Designing a nanobody against an anti-anti-sigma factor

The target is an anti-anti-sigma factor from the Bacteroidota/Chlorobiota group: MEFKTENIELNGQTFTSVILDDESPGLSKLSELKQIILEKLETGQKFIAIDLGSVSNMNSSGLGILISCLKSVKEFQGEFVLLNPCDKLRHIFQITKLDSVFNII

The starting nanobody, numbered sequentially like the target, is: QVQLVESGGGLVQPGGSLRLSCAASGSISSDNSMGWYRQAPGKQRELVAHIISEDITGYADSVKGRFTISRDNAKNTVYLQMNSLKPEDTAVYYCNELQLDALVDPNYRVDEYDSWGQGTQVTVSS

Predicted complex (target, then binder):
Amino acid sequence: MEFKTENIELNGQTFTSVILDDESPGLSKLSELKQIILEKLETGQKFIAIDLGSVSNMNSSGLGILISCLKSVKEFQGEFVLLNPCDKLRHIFQITKLDSVFNII
Amino acid sequence: QVQLVESGGGLVQPGGSLRLSCAASGSISSDNSMGWYRQAPGKQRELVAHIISEDITGYADSVKGRFTISRDNAKNTVYLQMNSLKPEDTAVYYCNELQLDALVDPNYRVDEYDSWGQGTQVTVSS
């Protein structure tokens, strides 16, 4: 299954934004997202964003996959950004200290 | 599906140390997030420490600086090192998957999750 993507400008750099259009993405959907990100990294797209604007809920396995995506992007010397998380998700990032790990806009 | 067995509890004097173990009966990937919880008599079960992925950890304020969570994925085991133990730490300790609602909702009752091990008793007695 393919994800919608678009180019966006962040701090003068073009990012490929992958849109996660699932309110409550399961492990299977998030694993596919990671594979898409790996493919983009292997083709030289190192500036990756994930748009969380449609996400209202995520479990702890989902957080693990997002961390795995970040680690992969950093391994390719890229930058990884999370966009538009709802208030509940922002609070989860704060409590888990992932707001100091992720670049969240 | 995954069965969790807690061990390592015991009776200890204040200021003492214990190391708890949480062994899983199936494979746990390094992407699984885990928590240590405790339940004192007459109180609700509460999250005291968590580990996300391999190396991102967090702690309740009441144990911060004294407890350390870690994992050994090769042994399918999560640990809780407990130092400088206090009588207030007396409880049955449980491990389980991390329940994110336990972090964000002070009224969330983790007991509604229906897959708990037997736990391991920690008693800190002067």

All structures and binding effects here are computed, not measured.

Problem: Does L98D, in the binder's CDR3 loop, weaken or strengthen binding? The starting design has no reliable pose on the target, so the contacts of its Leu98 are unknown.

Solution: It weakens predicted binding, and the start remains the working design. The pose is still uncertain, but exchanging a hydrophobic side chain for a charged one may be costly here.

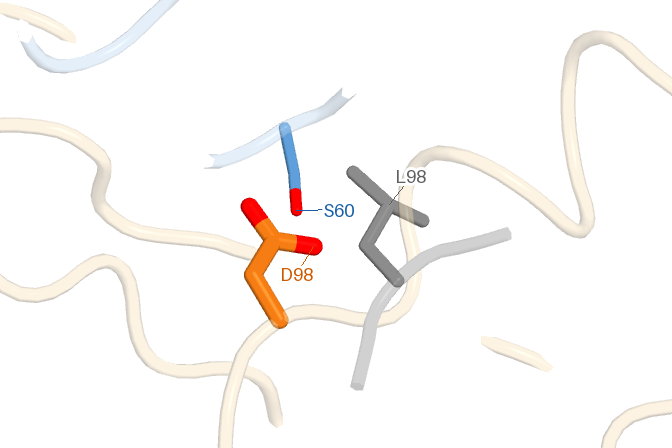
L98D beside target Ser60, with the old side chain gray, the new one orange and target residues blue. In every panel, a dashed line is a polar contact in that particular model; some don't hold up in repeat predictions, and the text doesn't count them.

Problem: Suppose D101L removes a negative charge from CDR3, at a residue with no known partner. What happens to binding?

Solution: Predicted binding decreases, so Asp101 stays. No dependable pose emerges to explain why.

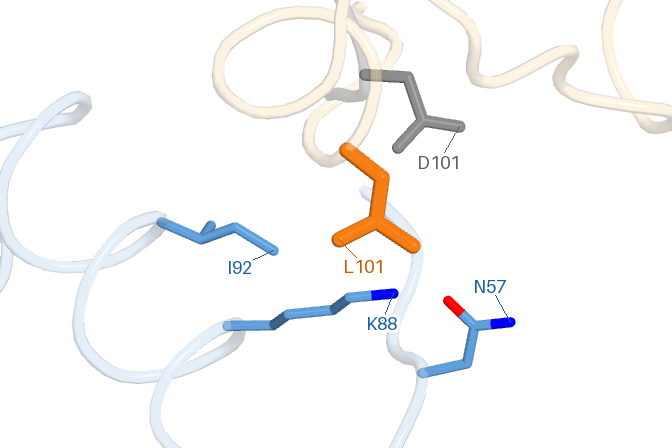
D101L with target Asn57, Lys88 and Ile92.

Problem: Predict the effect on complex formation of L103Y, which puts an aromatic ring in CDR3.

Solution: Complex formation is predicted to be disfavoured, and the replacement is dropped. Neither the leucine nor the tyrosine can be placed securely against the target.

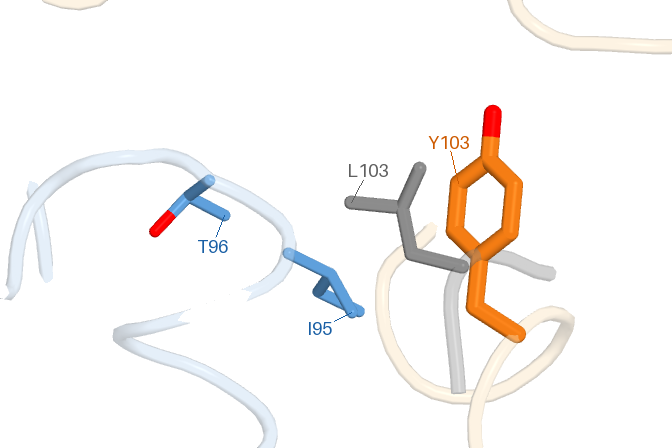
L103Y with target Ile95 and Thr96.

Problem: Might I56L in CDR2, together with L98I in CDR3, make this a weaker binder?

Solution: Yes, it is predicted to be weaker, and neither is kept. Both preserve size and hydrophobicity, so branching may matter, but the pose is unresolved and either could be responsible.

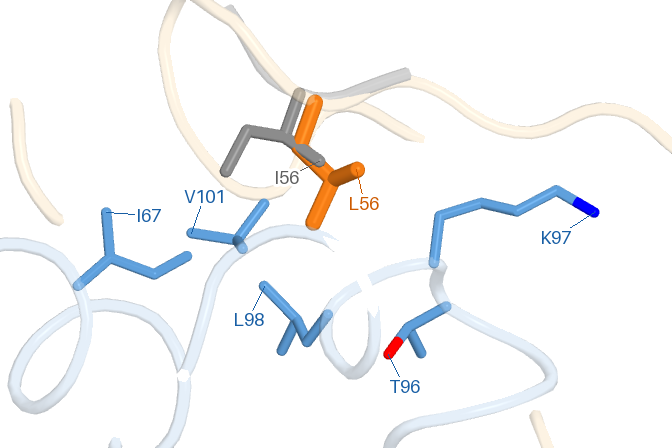
I56L with target Ile67, Thr96, Lys97, Leu98 and Val101.

Problem: Does L103T, a smaller and more polar residue in CDR3, weaken or strengthen binding?

Solution: It weakens modelled binding, so Leu103 stays. There are no trustworthy contacts to explain this, and lost bulk cannot be the whole story, since the larger tyrosine also loses.

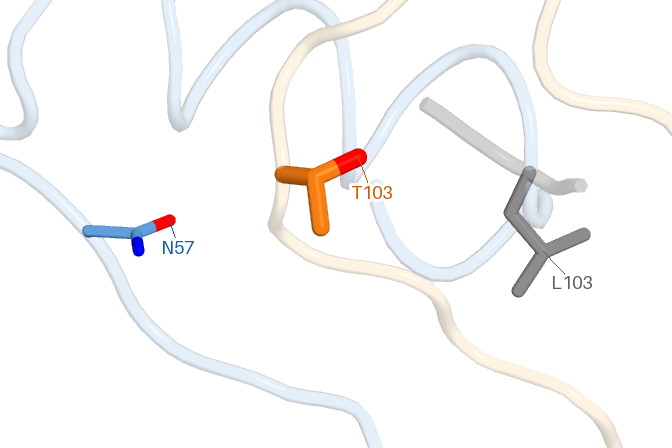
L103T with target Asn57, the old binder laid onto the new pose.

Problem: If H50F in CDR2 is introduced along with L98I in CDR3, what happens to binding?

Solution: Binding is expected to decrease, and the pair is discarded with the pose still unsettled. L98I now appears in two losing rounds, although neither tests it alone.

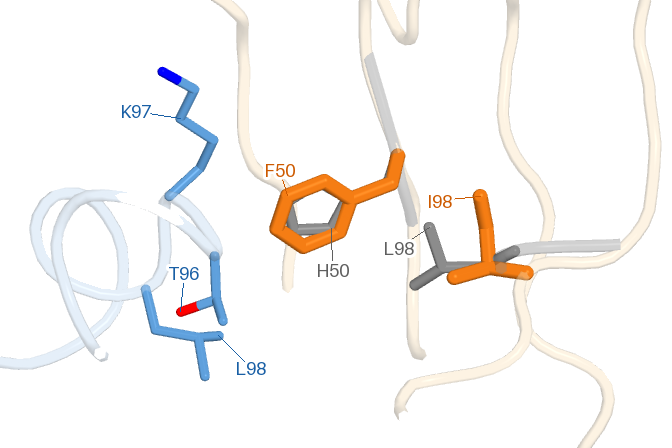
H50F and L98I with target Thr96, Lys97 and Leu98, the old binder laid onto the new pose.

Problem: Predict the outcome of combining S29F in CDR1 with L98D in CDR3.

Solution: The complex is predicted to be disfavoured, and the working design stands. No clear pose appears, and because L98D loses by itself, this round says little about the phenylalanine.

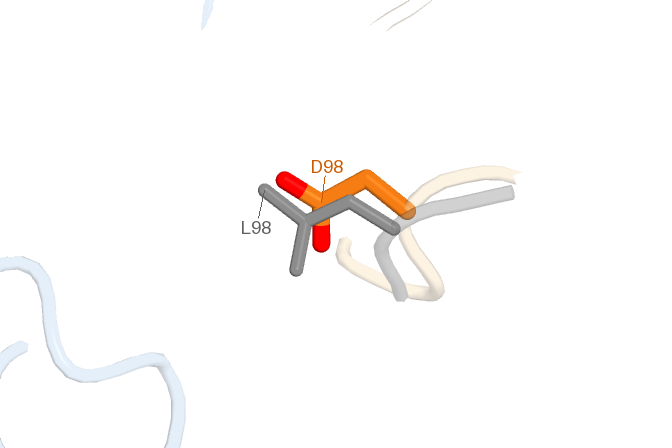
L98D, the old binder laid onto the new pose, with no target residue close enough to draw.

Problem: Would I56T, which keeps a branched side chain in CDR2 but adds a hydroxyl, make a weaker binder?

Solution: Not weaker, just about equivalent in the prediction, and Ile56 is retained. The position seems to tolerate threonine, at least while the binder's placement is uncertain.

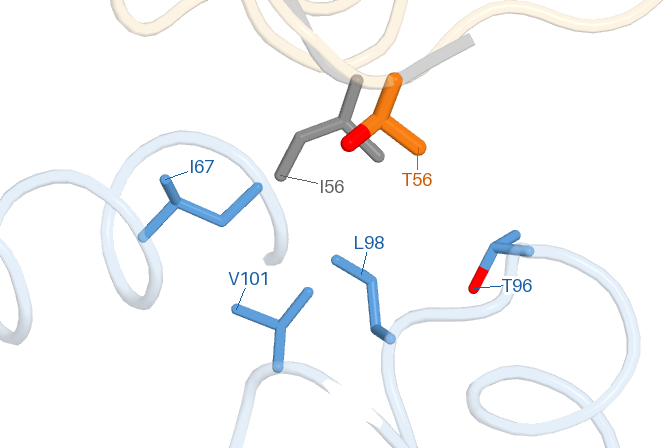
I56T with target Ile67, Thr96, Leu98 and Val101.

Problem: Do S33T in CDR1 and I52T in CDR2 together weaken or strengthen binding?

Solution: They weaken computed binding and are set aside. Losing hydrophobic surface at binder position 52 is one possible cause, though there is no firm pose or single replacement to confirm it.

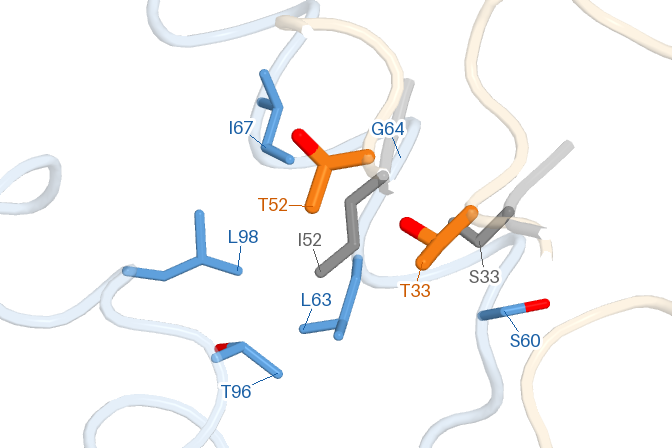
I52T and S33T with target Ser60, Leu63, Gly64, Ile67, Thr96 and Leu98.

Problem: Suppose D31G removes an acidic side chain from CDR1 while L100Y enlarges one in CDR3. What happens to binding?

Solution: Predicted binding decreases, so Asp31 and Leu100 remain. The pose is too uncertain to show whether lost charge, added flexibility or added bulk matters most.

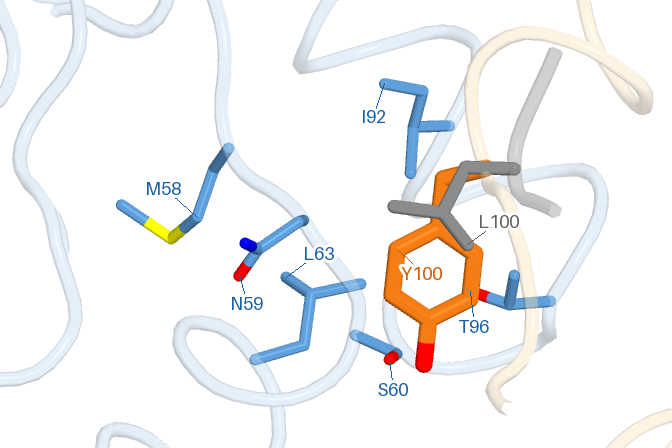
L100Y with target Met58, Asn59, Ser60, Leu63, Ile92 and Thr96.

Problem: Predict how L103P, which constrains the CDR3 backbone, affects complex formation.

Solution: Complex formation is predicted to be disfavoured, again without a reliable pose, and leucine is kept. Three quite different replacements lose here, suggesting a preference for leucine that no contact explains.

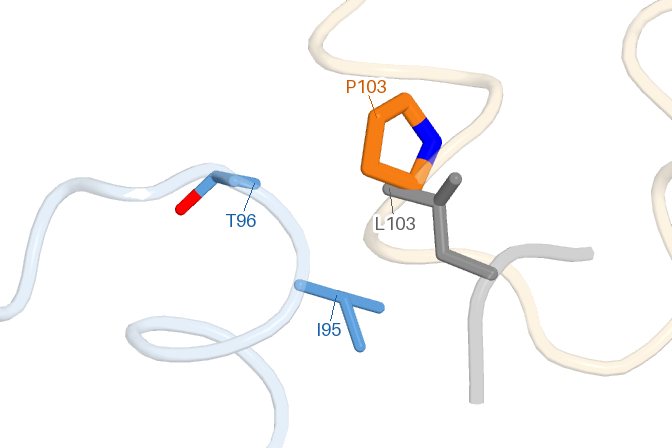
L103P with target Ile95 and Thr96.

Problem: Might S33P in CDR1 and D114A in CDR3 make a weaker binder? Neither Ser33 nor Asp114 has an established partner on the target.

Solution: Not weaker; the prediction is stronger, in fact, and both enter the working design. A credible pose now appears, with Pro33 resting against target Ser60 and Ala114 making no lasting contact. Proline may hold CDR1 in a useful shape, while removing the charge could help indirectly. This round cannot separate the two.

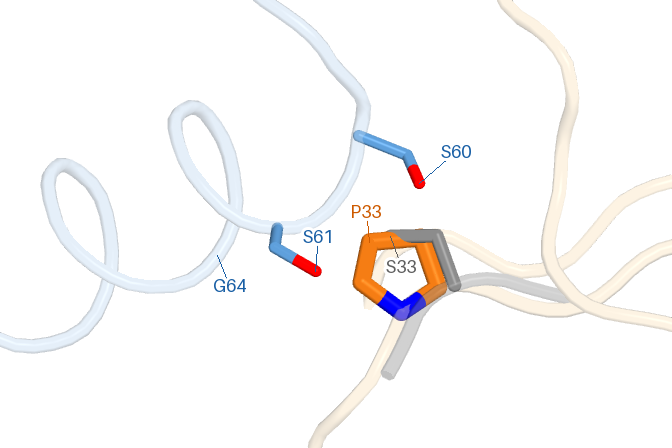
S33P with target Ser60, Ser61 and Gly64.

Problem: Does N32T weaken or strengthen binding? In the working design, Asn32 of CDR1 only grazes target Ser61.

Solution: It greatly strengthens predicted binding and is carried forward. Thr32 sits against target Ser60, binder Asp31 gains contact with target Ile67 and Ser68, and binder Pro33 reaches target Leu63, although binder Leu100 loses target Ser60. The short, branched threonine probably lets CDR1 lie closer along this target helix, spreading the benefit to its neighbours.

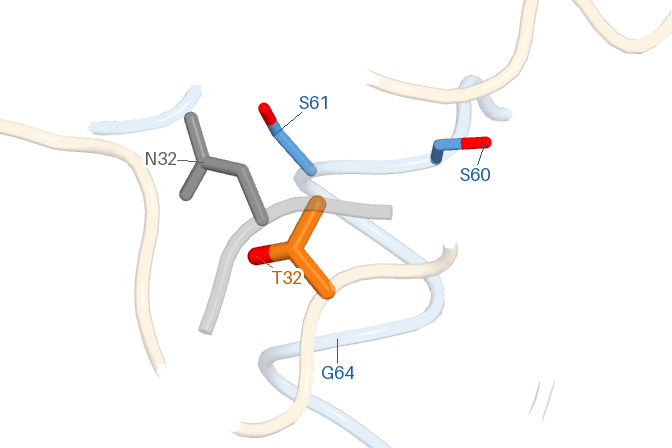
N32T with target Ser60, Ser61 and Gly64.

Problem: Binder Ser27, in CDR1, just brushes the target's Leu27. What happens to binding if S27L is introduced?

Solution: Predicted binding increases, and S27L joins the working design. The new leucine has no consistent target contact, but neighbouring binder Ile28 now nestles against target Leu27, Ser61 and Ile65. The gain therefore seems indirect, perhaps from a loop shift that presents Ile28 to a largely hydrophobic patch.

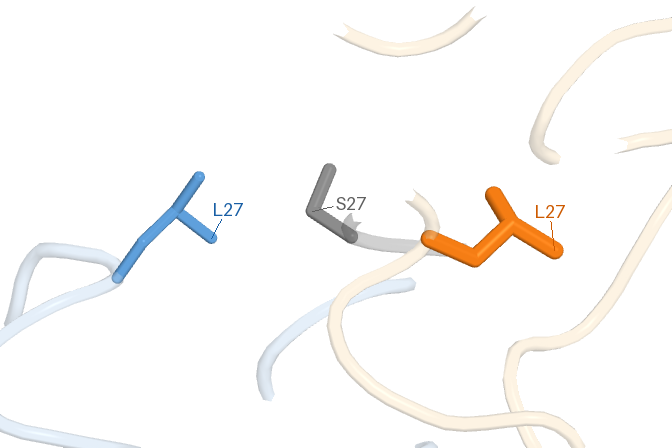
S27L with the target's Leu27.

Problem: Predict the outcome of D31N together with I52F. Asp31 in CDR1 lies against target Gly64, Ile67, Ser68 and Lys71, forming a salt bridge with the lysine. Ile52 in CDR2 rests on target Thr96 and Leu98.

Solution: Complex formation is predicted to be strongly disfavoured, and neither replacement is kept. Asn31 loses the salt bridge and only skims target Gly64 and Ser68. Phe52 adds target Leu63 and Ile67 to its position's contacts, binder Pro33 gains target Gly64, and binder Ile56 gains target Leu98 and Val101. However, binder Ile28 comes away from target Leu27, Ser61 and Ile65. The extra packing apparently cannot repay the losses in CDR1, though the missing charge, the larger ring or both could be the cause.

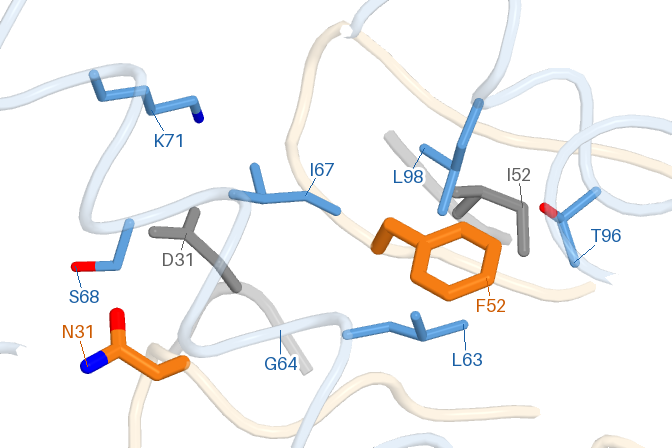
I52F and D31N with target Leu63, Gly64, Ile67, Ser68, Lys71, Thr96 and Leu98.

Problem: Would S29F on its own make a weaker binder? Ser29 in CDR1 makes faint contact with target Gly64, Ile65 and Ser68.

Solution: Yes, a much weaker one by prediction, so serine stays. Phe29 finds no stable partner, binder Ile28 loses target Ser61 and Ile65, and binder Asp31 loses target Gly64. New contacts from binder Pro33 to target Gly64, and from binder Leu98 and Leu100 to target Ser60, do not compensate. The ring is probably too large for the space beside the helix and displaces the loop.

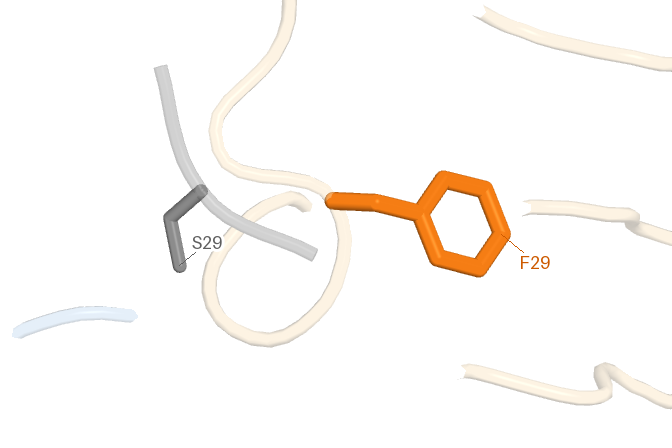
S29F, the old binder laid onto the new pose, with no target residue close enough to draw.

The best design overall carries S27L, N32T, S33P and D114A. It has a confidently modelled interface and is predicted to bind far better than the start. Its sequence is: QVQLVESGGGLVQPGGSLRLSCAASGLISSDTPMGWYRQAPGKQRELVAHIISEDITGYADSVKGRFTISRDNAKNTVYLQMNSLKPEDTAVYYCNELQLDALVDPNYRVDEYASWGQGTQVTVSS

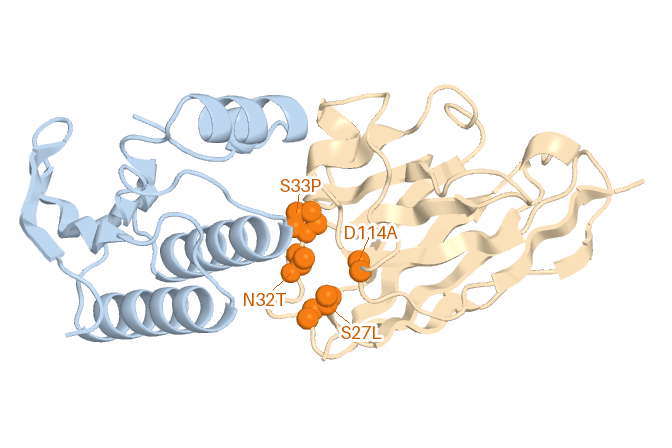
The whole final complex, target pale blue and binder pale orange, with side chains that differ from the start as orange spheres.

The predictions favour a binder whose CDR1 fits closely along the target helix from Ser60 to Lys71. That means a hydrophobic Ile28 against target Leu27, Leu30, Ser61 and Ile65, a small residue at 29, and probably an acidic Asp31 facing target Lys71. Compact Thr32 and Pro33 both meet target Ser60, with the proline also on Leu63. The binder's Leu27 appears to help indirectly, while the separate contributions of Pro33 and Ala114 are unknown.

Around this loop, the modelled interface relies mostly on aliphatic side chains. Binder Ile52 meets target Thr96 and Leu98, Ile56 meets target Lys97, Leu100 meets target Asn59, Leu63 and Ile92, and Val104 meets target His91 and Ile95. Hydrogen bonds link binder Glu97 to target Ser61 and, through backbone, binder Leu98 to target Ser60.

The predictions argue against a bulky ring at binder position 29, and against neutralising Asp31 while enlarging Ile52. Less securely, since those rounds lack a reliable pose, they favour keeping binder Leu98, Asp101 and Leu103. Above all, they disfavour gaining contacts elsewhere at the cost of those made by Ile28 and Asp31.